User: The target is a Bet v I/Major latex protein domain-containing protein from Aquilegia coerulea: MAEQQKWHGKLSAKLTSSTVDQIWPLLADFCNVHKWVPTVECEHVQGSPDPGQPGCIRHIFGPPEEDNTERPAMSIYERLLTIDPVERCLIYEVTKSNMGFKTYVATVKVLRGDNDNPNGCVIDWSYVCDPIKCWKSEDLFSMISAILDSMTKTMGEATKR

The starting design is an 88-residue minibinder: MKKSKSKKKVKIEFPEAGKAFVVPRDVAEYLVELAKKLRKGEEVLELLEKEGVPEEYHRNLSVGLMLYFFFELAESVEKLVEESKKKN

Co-folded model of the target and the binder:
């Protein structure tokens, strides 16, 4: 009898001209992720712990369509589980979404560049989740990869030396 | 959504995401209408079922909606949708 398998993904993005000290604070500013993903809006959820503290919740949502006066359709809530500024690592989970996510947990870490990348850094992004109904694992992997690449480009432009 | 009658297929492209789907033309045009119909607190798959969308399109439309909220559609697809609106 086959066991249920969770989906796993591990992605990396390399920045050649932005250091860990420049990039980590941008990711650690948890409730302002829309600065790096400009197609969405993001706000801290009132009643959760203060922004940037473990337990705080961010609400990521799409902007309203011109002819729609209600809040935007896409809606994803994410809770910061842990944050470690020494290791430059944070873990978050999706707590509620209308896009089909179940039990999604991500670990985001910023690593120093090596000798081949001395002025840069690497963002490691890994996740574990239950299968999303009607999706294939490859759909999630490529979507997260595209989002990470877009964020990395925007962050790199903002932190150019 | 009603049963698709179009035999002509089109490519829904999200160049920045590197994703593309080949679907009947009327399904592609429906993607944008689905984005407008989705409400806060409503699940995407529940909306697709409520609209009568055939199950064979659920993957492409649900992945497509997520991509639509994060990325730009290719200009050629946007023009196709605009032309359909003008024709009614």
């Amino acid at each position: 009898m086959a066991e249920q398998q969770k989906w796993h993904g591990k992605l990396s993005a390399k920045l050649t001209s932005s250091t860990v000290d420049q990039i980590w604070p941008l990711l650690a500013d948890f409730c302002n992720v829309h600065k790096w993903v400009p197609t969405v809006e993001c706000e801290h959820v009132q009643g959760s712990p203060d922004p940037g503290q473990p337990g705080c919740i961010r609400h990521i949502f799409g902007p309203p369509e011109e002819d729609n006066t209600e809040r935007p359709a896409m809606s994803i809530y994410e809770r910061l589980l842990t944050i470690d500024p020494v290791e430059r690592c944070l873990i978050y989970e999706v707590t509620k979404s209308n896009m089909g996510f179940k039990t999604y947990v991500a670990t985001v870490k910023v690593l120093r560049g090596d000798n081949d990348n001395p002025n840069g850094c690497v963002i490691d992004w890994s996740y574990v989740c239950d299968p999303i109904k009607c999706w294939k694992s490859e759909d999630l992997f490529s979507m997260i990869s595209a989002i990470l690449d877009s964020m990395t480009k925007t962050m790199g432009e903002a932190t150019k030396r | 959504m009603k049963k698709s009658k179009s035999k002509k297929k089109v490519k829904i492209e999200f160049p920045e995401a590197g994703k593309a789907f080949v679907v009947p033309r009327d399904v592609a045009e429906y993607l944008v209408e689905l984005a407008k119909k989705l409400r806060k607190g409503e699940e995407v798959l529940e909306l697709l079922e409520k609209e009568g969308v055939p199950e064979e399109y659920h993957r492409n439309l649900s992945v497509g909606l997520m991509l639509y909220f994060f990325f730009e559609l290719a200009e050629s697809v946007e023009k196709l949708v605009e032309e359909s609106k003008k024709k009614n």

Where do they meet?

Reply: The binder's third helix lies against target Met74, Met99, Trp135, Met143 and Ile147, a hydrophobic surface bordered by charged residues such as Lys133 and Asp139. Binder Val44 pairs backbones with target Asn98. All structures and outcomes here are computed, not measured in an assay. Each trial mutates the parent, the best binder so far.

User: What do Glu42Tyr and Glu49Asp do?

Reply: They are predicted to bind far worse. In the parent, loop residue Glu42 hydrogen-bonds through its backbone to target Asn98, and Glu49 grazes target Lys133. The variant has no reliable placement, so the cause is unclear.

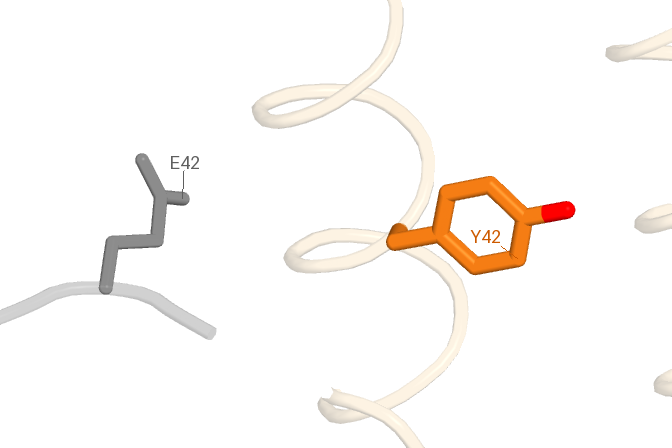
Glu42Tyr overlaid on the parent's pose, with no target residue near enough to draw; close-ups show old side chains in gray, new ones in orange and target residues in blue. Only one of the repeated predictions is pictured each time, with dashes for its possible hydrogen bonds; the text goes by what most predictions agree on, which may be fewer bonds.

User: What about Ser62Thr and Leu67Val, in the third helix?

Reply: This pair scores below the parent. Position 62 still hydrogen-bonds to target Trp135, and 67 still touches target Met143. The contacts don't explain the drop, though both new residues are beta-branched, which helices tend to disfavor.

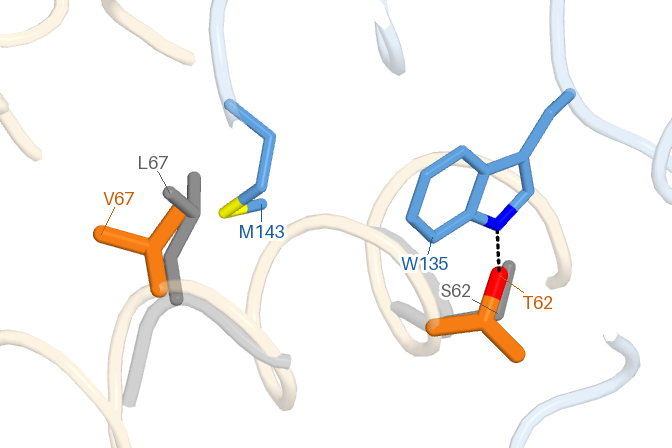
Ser62Thr and Leu67Val with target Trp135 and Met143.

User: And the loop mutations Lys40Ile and Glu42Asp?

Reply: They are expected to hurt badly. Lys40 only brushed the target around Ala73, while Glu42 bonded to target Asn98. The variant cannot be placed with confidence, and neither mutation can be singled out.

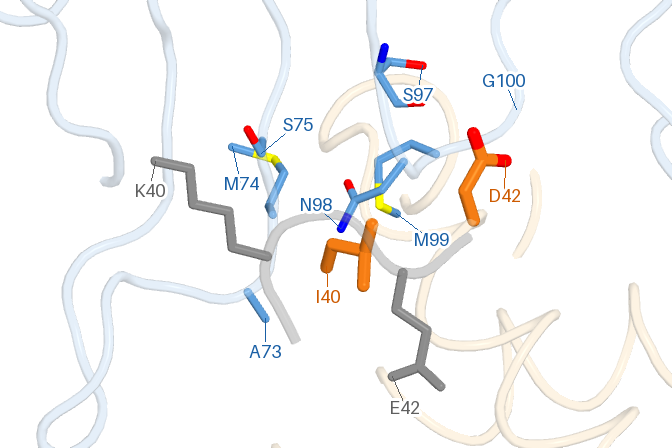
Lys40Ile and Glu42Asp overlaid on the parent's pose, near target Ala73, Ser75 and Asn98.

User: How do Glu43Asp, Phe69Gln and Leu73Pro fare?

Reply: They are predicted to improve binding, and this becomes the parent. Phe69 lay against target Met74 and Met99. Gln69 keeps Met74 and adds hydrogen bonds to target Thr39 and Arg71, so an amide may suit this spot beside the target's loops. Asp43 still touches target Asn98, and position 73 makes no lasting contact either way. Binder Glu49 also gains a salt bridge to target Lys133. No one mutation can take the credit.

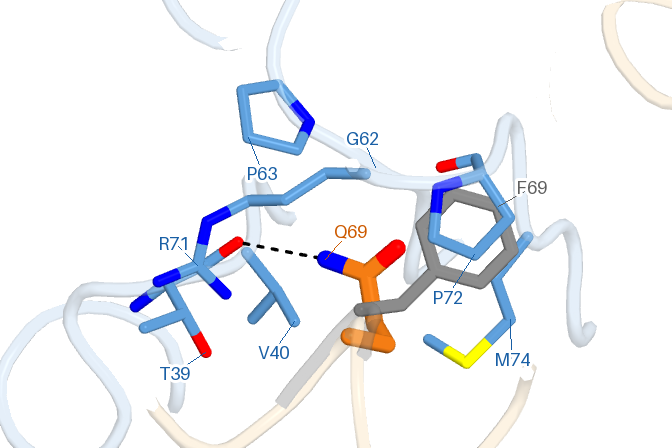
Phe69Gln with target Thr39, Val40, Arg71 and Met74.

User: What happens with Val32Ile, Val63Met and Leu65Phe?

Reply: Predicted binding is about the same, so the parent stays. Met63 keeps valine's contacts with target Trp135 and Asp139. Position 65 trades target Pro72 for Ala73 and Met99, while position 32, in the first helix, loses target Glu70. Gains and losses may cancel.

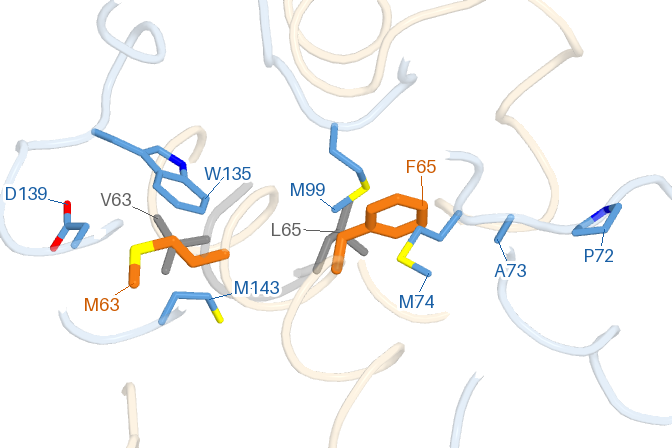
Val63Met and Leu65Phe with target Pro72, Met99, Trp135 and Asp139.

User: And Leu38Val, Leu67Ile and Phe71Leu?

Reply: These are predicted to impair binding. Val38 settles against target Ala73, and Leu71 keeps target Ala146 and Ile147. But Ile67 loses target Met143, and binder Gln69 loses its bonds to target Thr39. Leucine's shape may suit position 67 best.

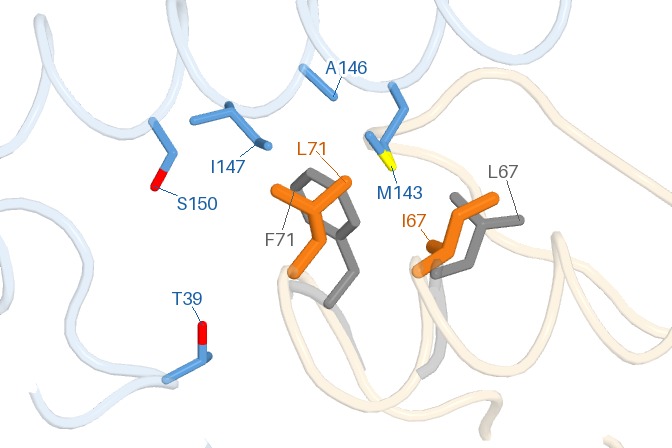
Phe71Leu and Leu67Ile with target Met143, Ala146 and Ile147.

User: What about Ala35Ser, Glu42Met and Tyr68Arg?

Reply: The variant is predicted to bind worse. Tyr68 lay against target Glu70 and Pro72, with hydrogen bonds to Glu70 and Arg71. Arg68 instead forms a salt bridge with target Glu65, and the binder shifts. Ser35 loses target Pro72, while position 42 still only skims target Asn98. A charge pair may be a poor replacement for the ring's packing.

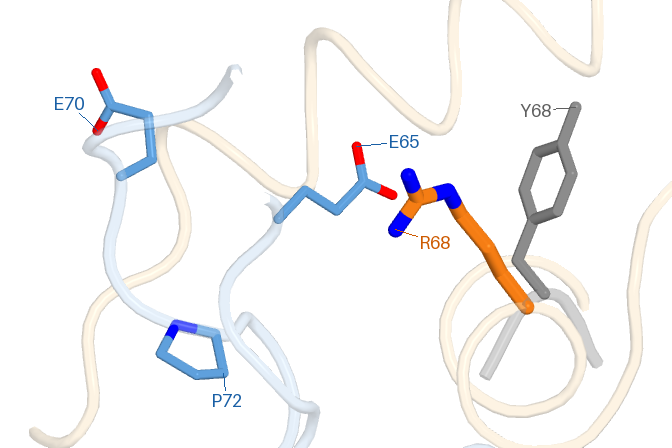
Tyr68Arg with target Glu65, Glu70 and Pro72.

User: What do Gly41Gln and Arg59Glu do?

Reply: They score level with the parent. Position 41 stays clear of the target. Glu59 gives up arginine's salt bridge and brings a like charge to target Asp139, but it removes a like charge beside target Lys136. These opposite neighbors may explain why the reversal is tolerated.

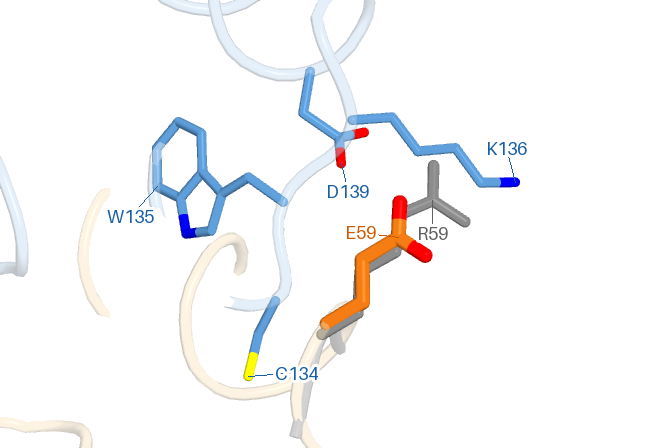
Arg59Glu with target Cys134, Lys136 and Asp139.

User: And Arg59Ile, Val63His and Leu67Ile?

Reply: They are predicted to impair binding severely, leaving no dependable pose. The original residues met target Asp139, Trp135 and Met143 along one helix face. Polar histidine may fit poorly against that tryptophan, but Ile67 has already appeared in a losing trial.

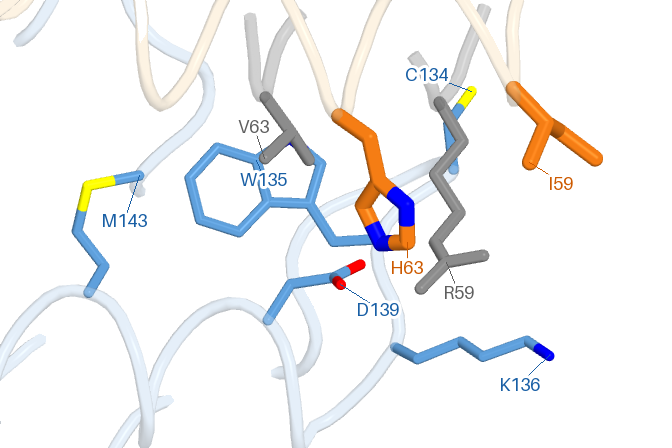
Val63His and Arg59Ile overlaid on the parent's pose, near target Trp135, Lys136 and Asp139.

User: How about Met66Asn and Tyr68Phe?

Reply: This pair is predicted to bind better and is carried forward as the parent. Met66 touched target Met74, Met99, Phe101, Trp135 and Met143, and the smaller Asn66 keeps only Met99 and Trp135. Phe68 loses tyrosine's hydrogen bonds but rests along target Glu70, Arg71 and Pro72. Binder Lys40 now meets target Phe61. These contacts don't readily explain the gain, and neither mutation is tested alone.

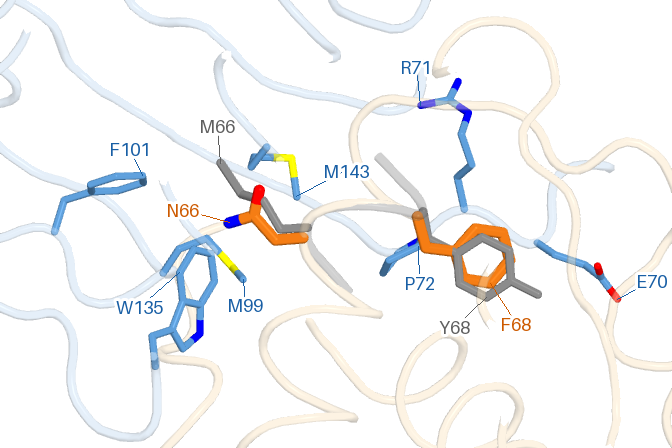
Met66Asn and Tyr68Phe with target Glu70, Pro72, Met99 and Trp135.

User: What about the larger rings of Phe68Trp and Phe70Tyr?

Reply: They are expected to make little difference. Trp68 covers the same target loop. Tyr70 keeps target Val40, Met74 and Ile147 and adds Val37 and Met143. Both sites seem to have room for extra bulk without rewarding it.

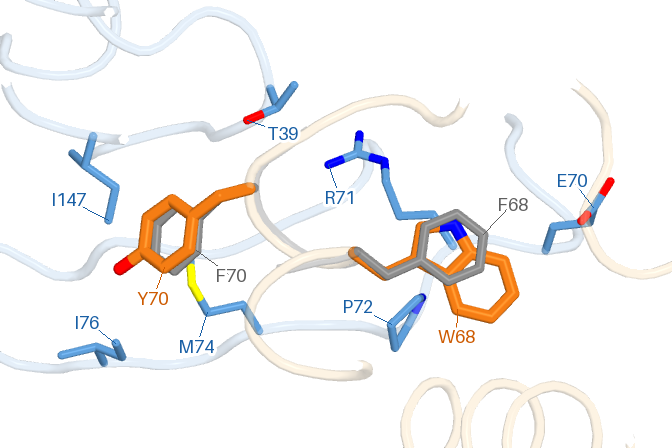
Phe70Tyr and Phe68Trp with target Glu70, Pro72, Met74 and Ile147.

User: And Arg59Glu with Phe70Thr?

Reply: That scores far below the parent, with no trustworthy placement. Glu59 was tolerated in an earlier parent, so suspicion falls on Thr70, which would put a small polar side chain where phenylalanine met target Val40, Met74 and Ile147.

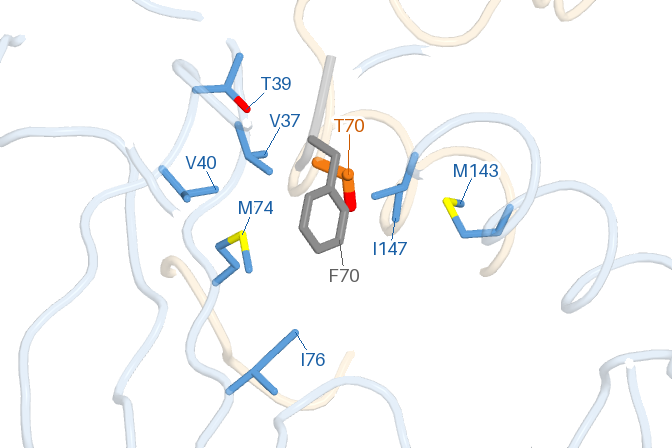
Phe70Thr overlaid on the parent's pose, near target Val40, Met74 and Ile147.

User: What do Ala35Ser, Arg59Lys and Val63Leu do?

Reply: Predicted binding hardly moves. Ser35 keeps target Pro72 this time. Lys59 preserves the salt bridge to target Asp139 while leaving Cys134 and Lys136, and Leu63 retains target Trp135 and Asp139. The chemistry is largely conserved.

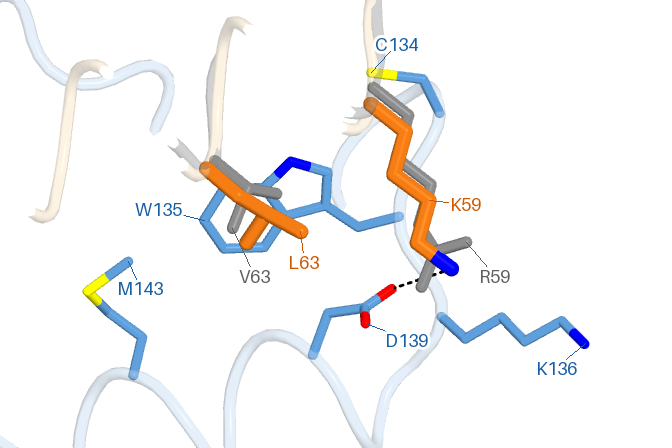
Arg59Lys and Val63Leu with target Trp135, Lys136 and Asp139.

User: What about Ser62Val and Glu78Lys?

Reply: They are expected to hurt greatly. Val62 touches target Cys134 and Trp135 but lacks serine's hydroxyl for bonding to Trp135. Lys78, in the fourth helix, loses a backbone hydrogen bond to target Glu70, and binder Ser76 and Val77 lose their bonds to it too. Either loss could matter, and a new salt bridge from binder Lys85 to target Glu70 apparently cannot compensate.

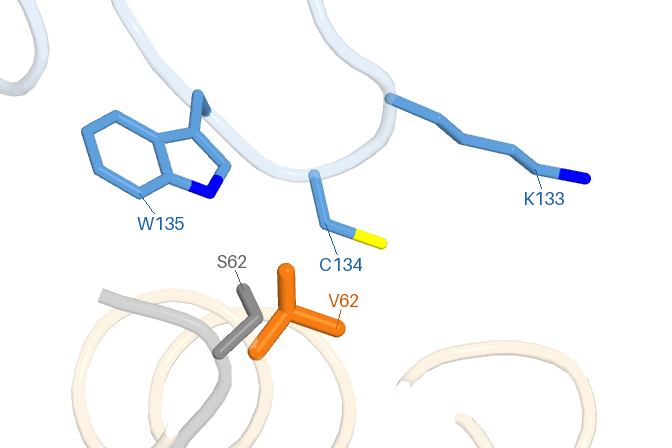
Ser62Val with target Lys133, Cys134 and Trp135.

User: And Glu16Met and Lys40Glu?

Reply: The variant scores alongside the parent. Position 16 only brushes the target near Ser150, before and after, and position 40 swaps target Phe61 for Ser75. Both loop positions appear peripheral.

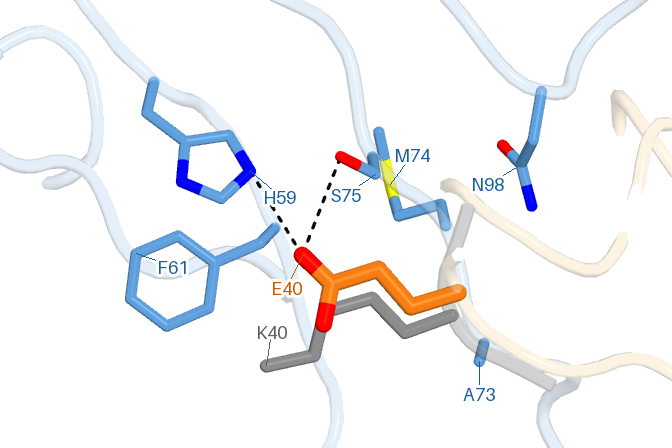
Lys40Glu with target Phe61 and Ser75.

User: How do Asn66Gly and Gln69Glu fare?

Reply: They are predicted to bind worse. Gly66 loses target Trp135 and barely reaches Met99, and glycine can loosen a helix. Glu69 keeps its packing but loses glutamine's hydrogen bond to the backbone of target Ala73, plausibly because a carboxylate cannot donate one.

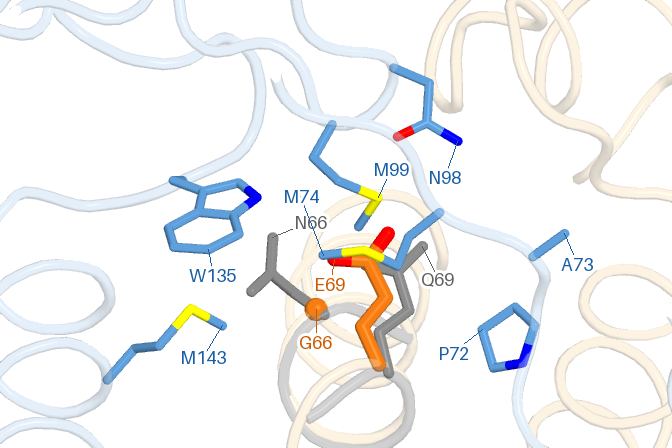
Gln69Glu and Asn66Gly with target Ala73, Met99 and Trp135.

User: What about Leu45Val, Phe68Tyr and Phe70Val?

Reply: They leave predicted binding essentially unchanged. Val45 still touches target Lys133, and Tyr68 covers the same loop as phenylalanine. Val70 keeps the backbone bond to target Thr39 and trades target Val40, Met74 and Ile147 for Met143. Valine is about threonine's size, so polarity may have been Thr70's problem, though the accompanying mutations differ.

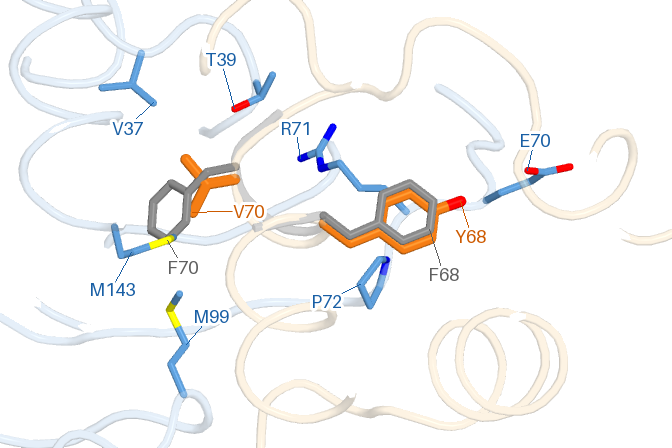
Phe70Val and Phe68Tyr with target Thr39, Glu70, Pro72 and Met143.

User: Which design is best overall?

Reply: The one carrying Glu43Asp, Met66Asn, Tyr68Phe, Phe69Gln and Leu73Pro, which is predicted to bind far better than the start: MKKSKSKKKVKIEFPEAGKAFVVPRDVAEYLVELAKKLRKGEDVLELLEKEGVPEEYHRNLSVGLNLFQFFEPAESVEKLVEESKKKN

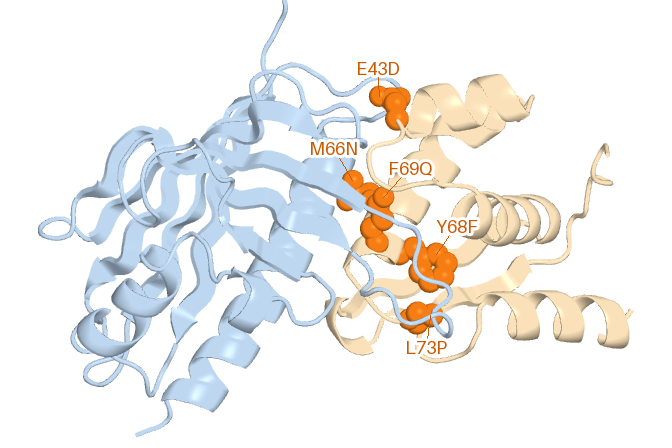
The final complex, with the target pale blue, the binder pale orange and side chains that differ from the start as orange spheres.

User: What does this target want from a binder?

Reply: The predictions favor an interface carried by the third helix, although mutations came in groups, so each preference is an inference. They favor a hydroxyl at 62 and a nonpolar side chain at 63 for target Trp135, asparagine at 66 beside target Met99, and leucine at 67 for target Met143. Position 68 suits an aromatic ring against target Pro72, 69 a neutral amide that can bond to target backbone, and 70 a largely hydrophobic side chain. Position 59 accepts either charge.

They also favor keeping Phe71 against target Ala146 and Ile147, and the hydrogen bonds from binder 76–78 to target Glu70. The changes to avoid are beta-branching at 62 or 67, histidine at 63, glycine at 66, charge at 68 or 69, threonine at 70, and replacing Glu42, which only ever changed in losing trials.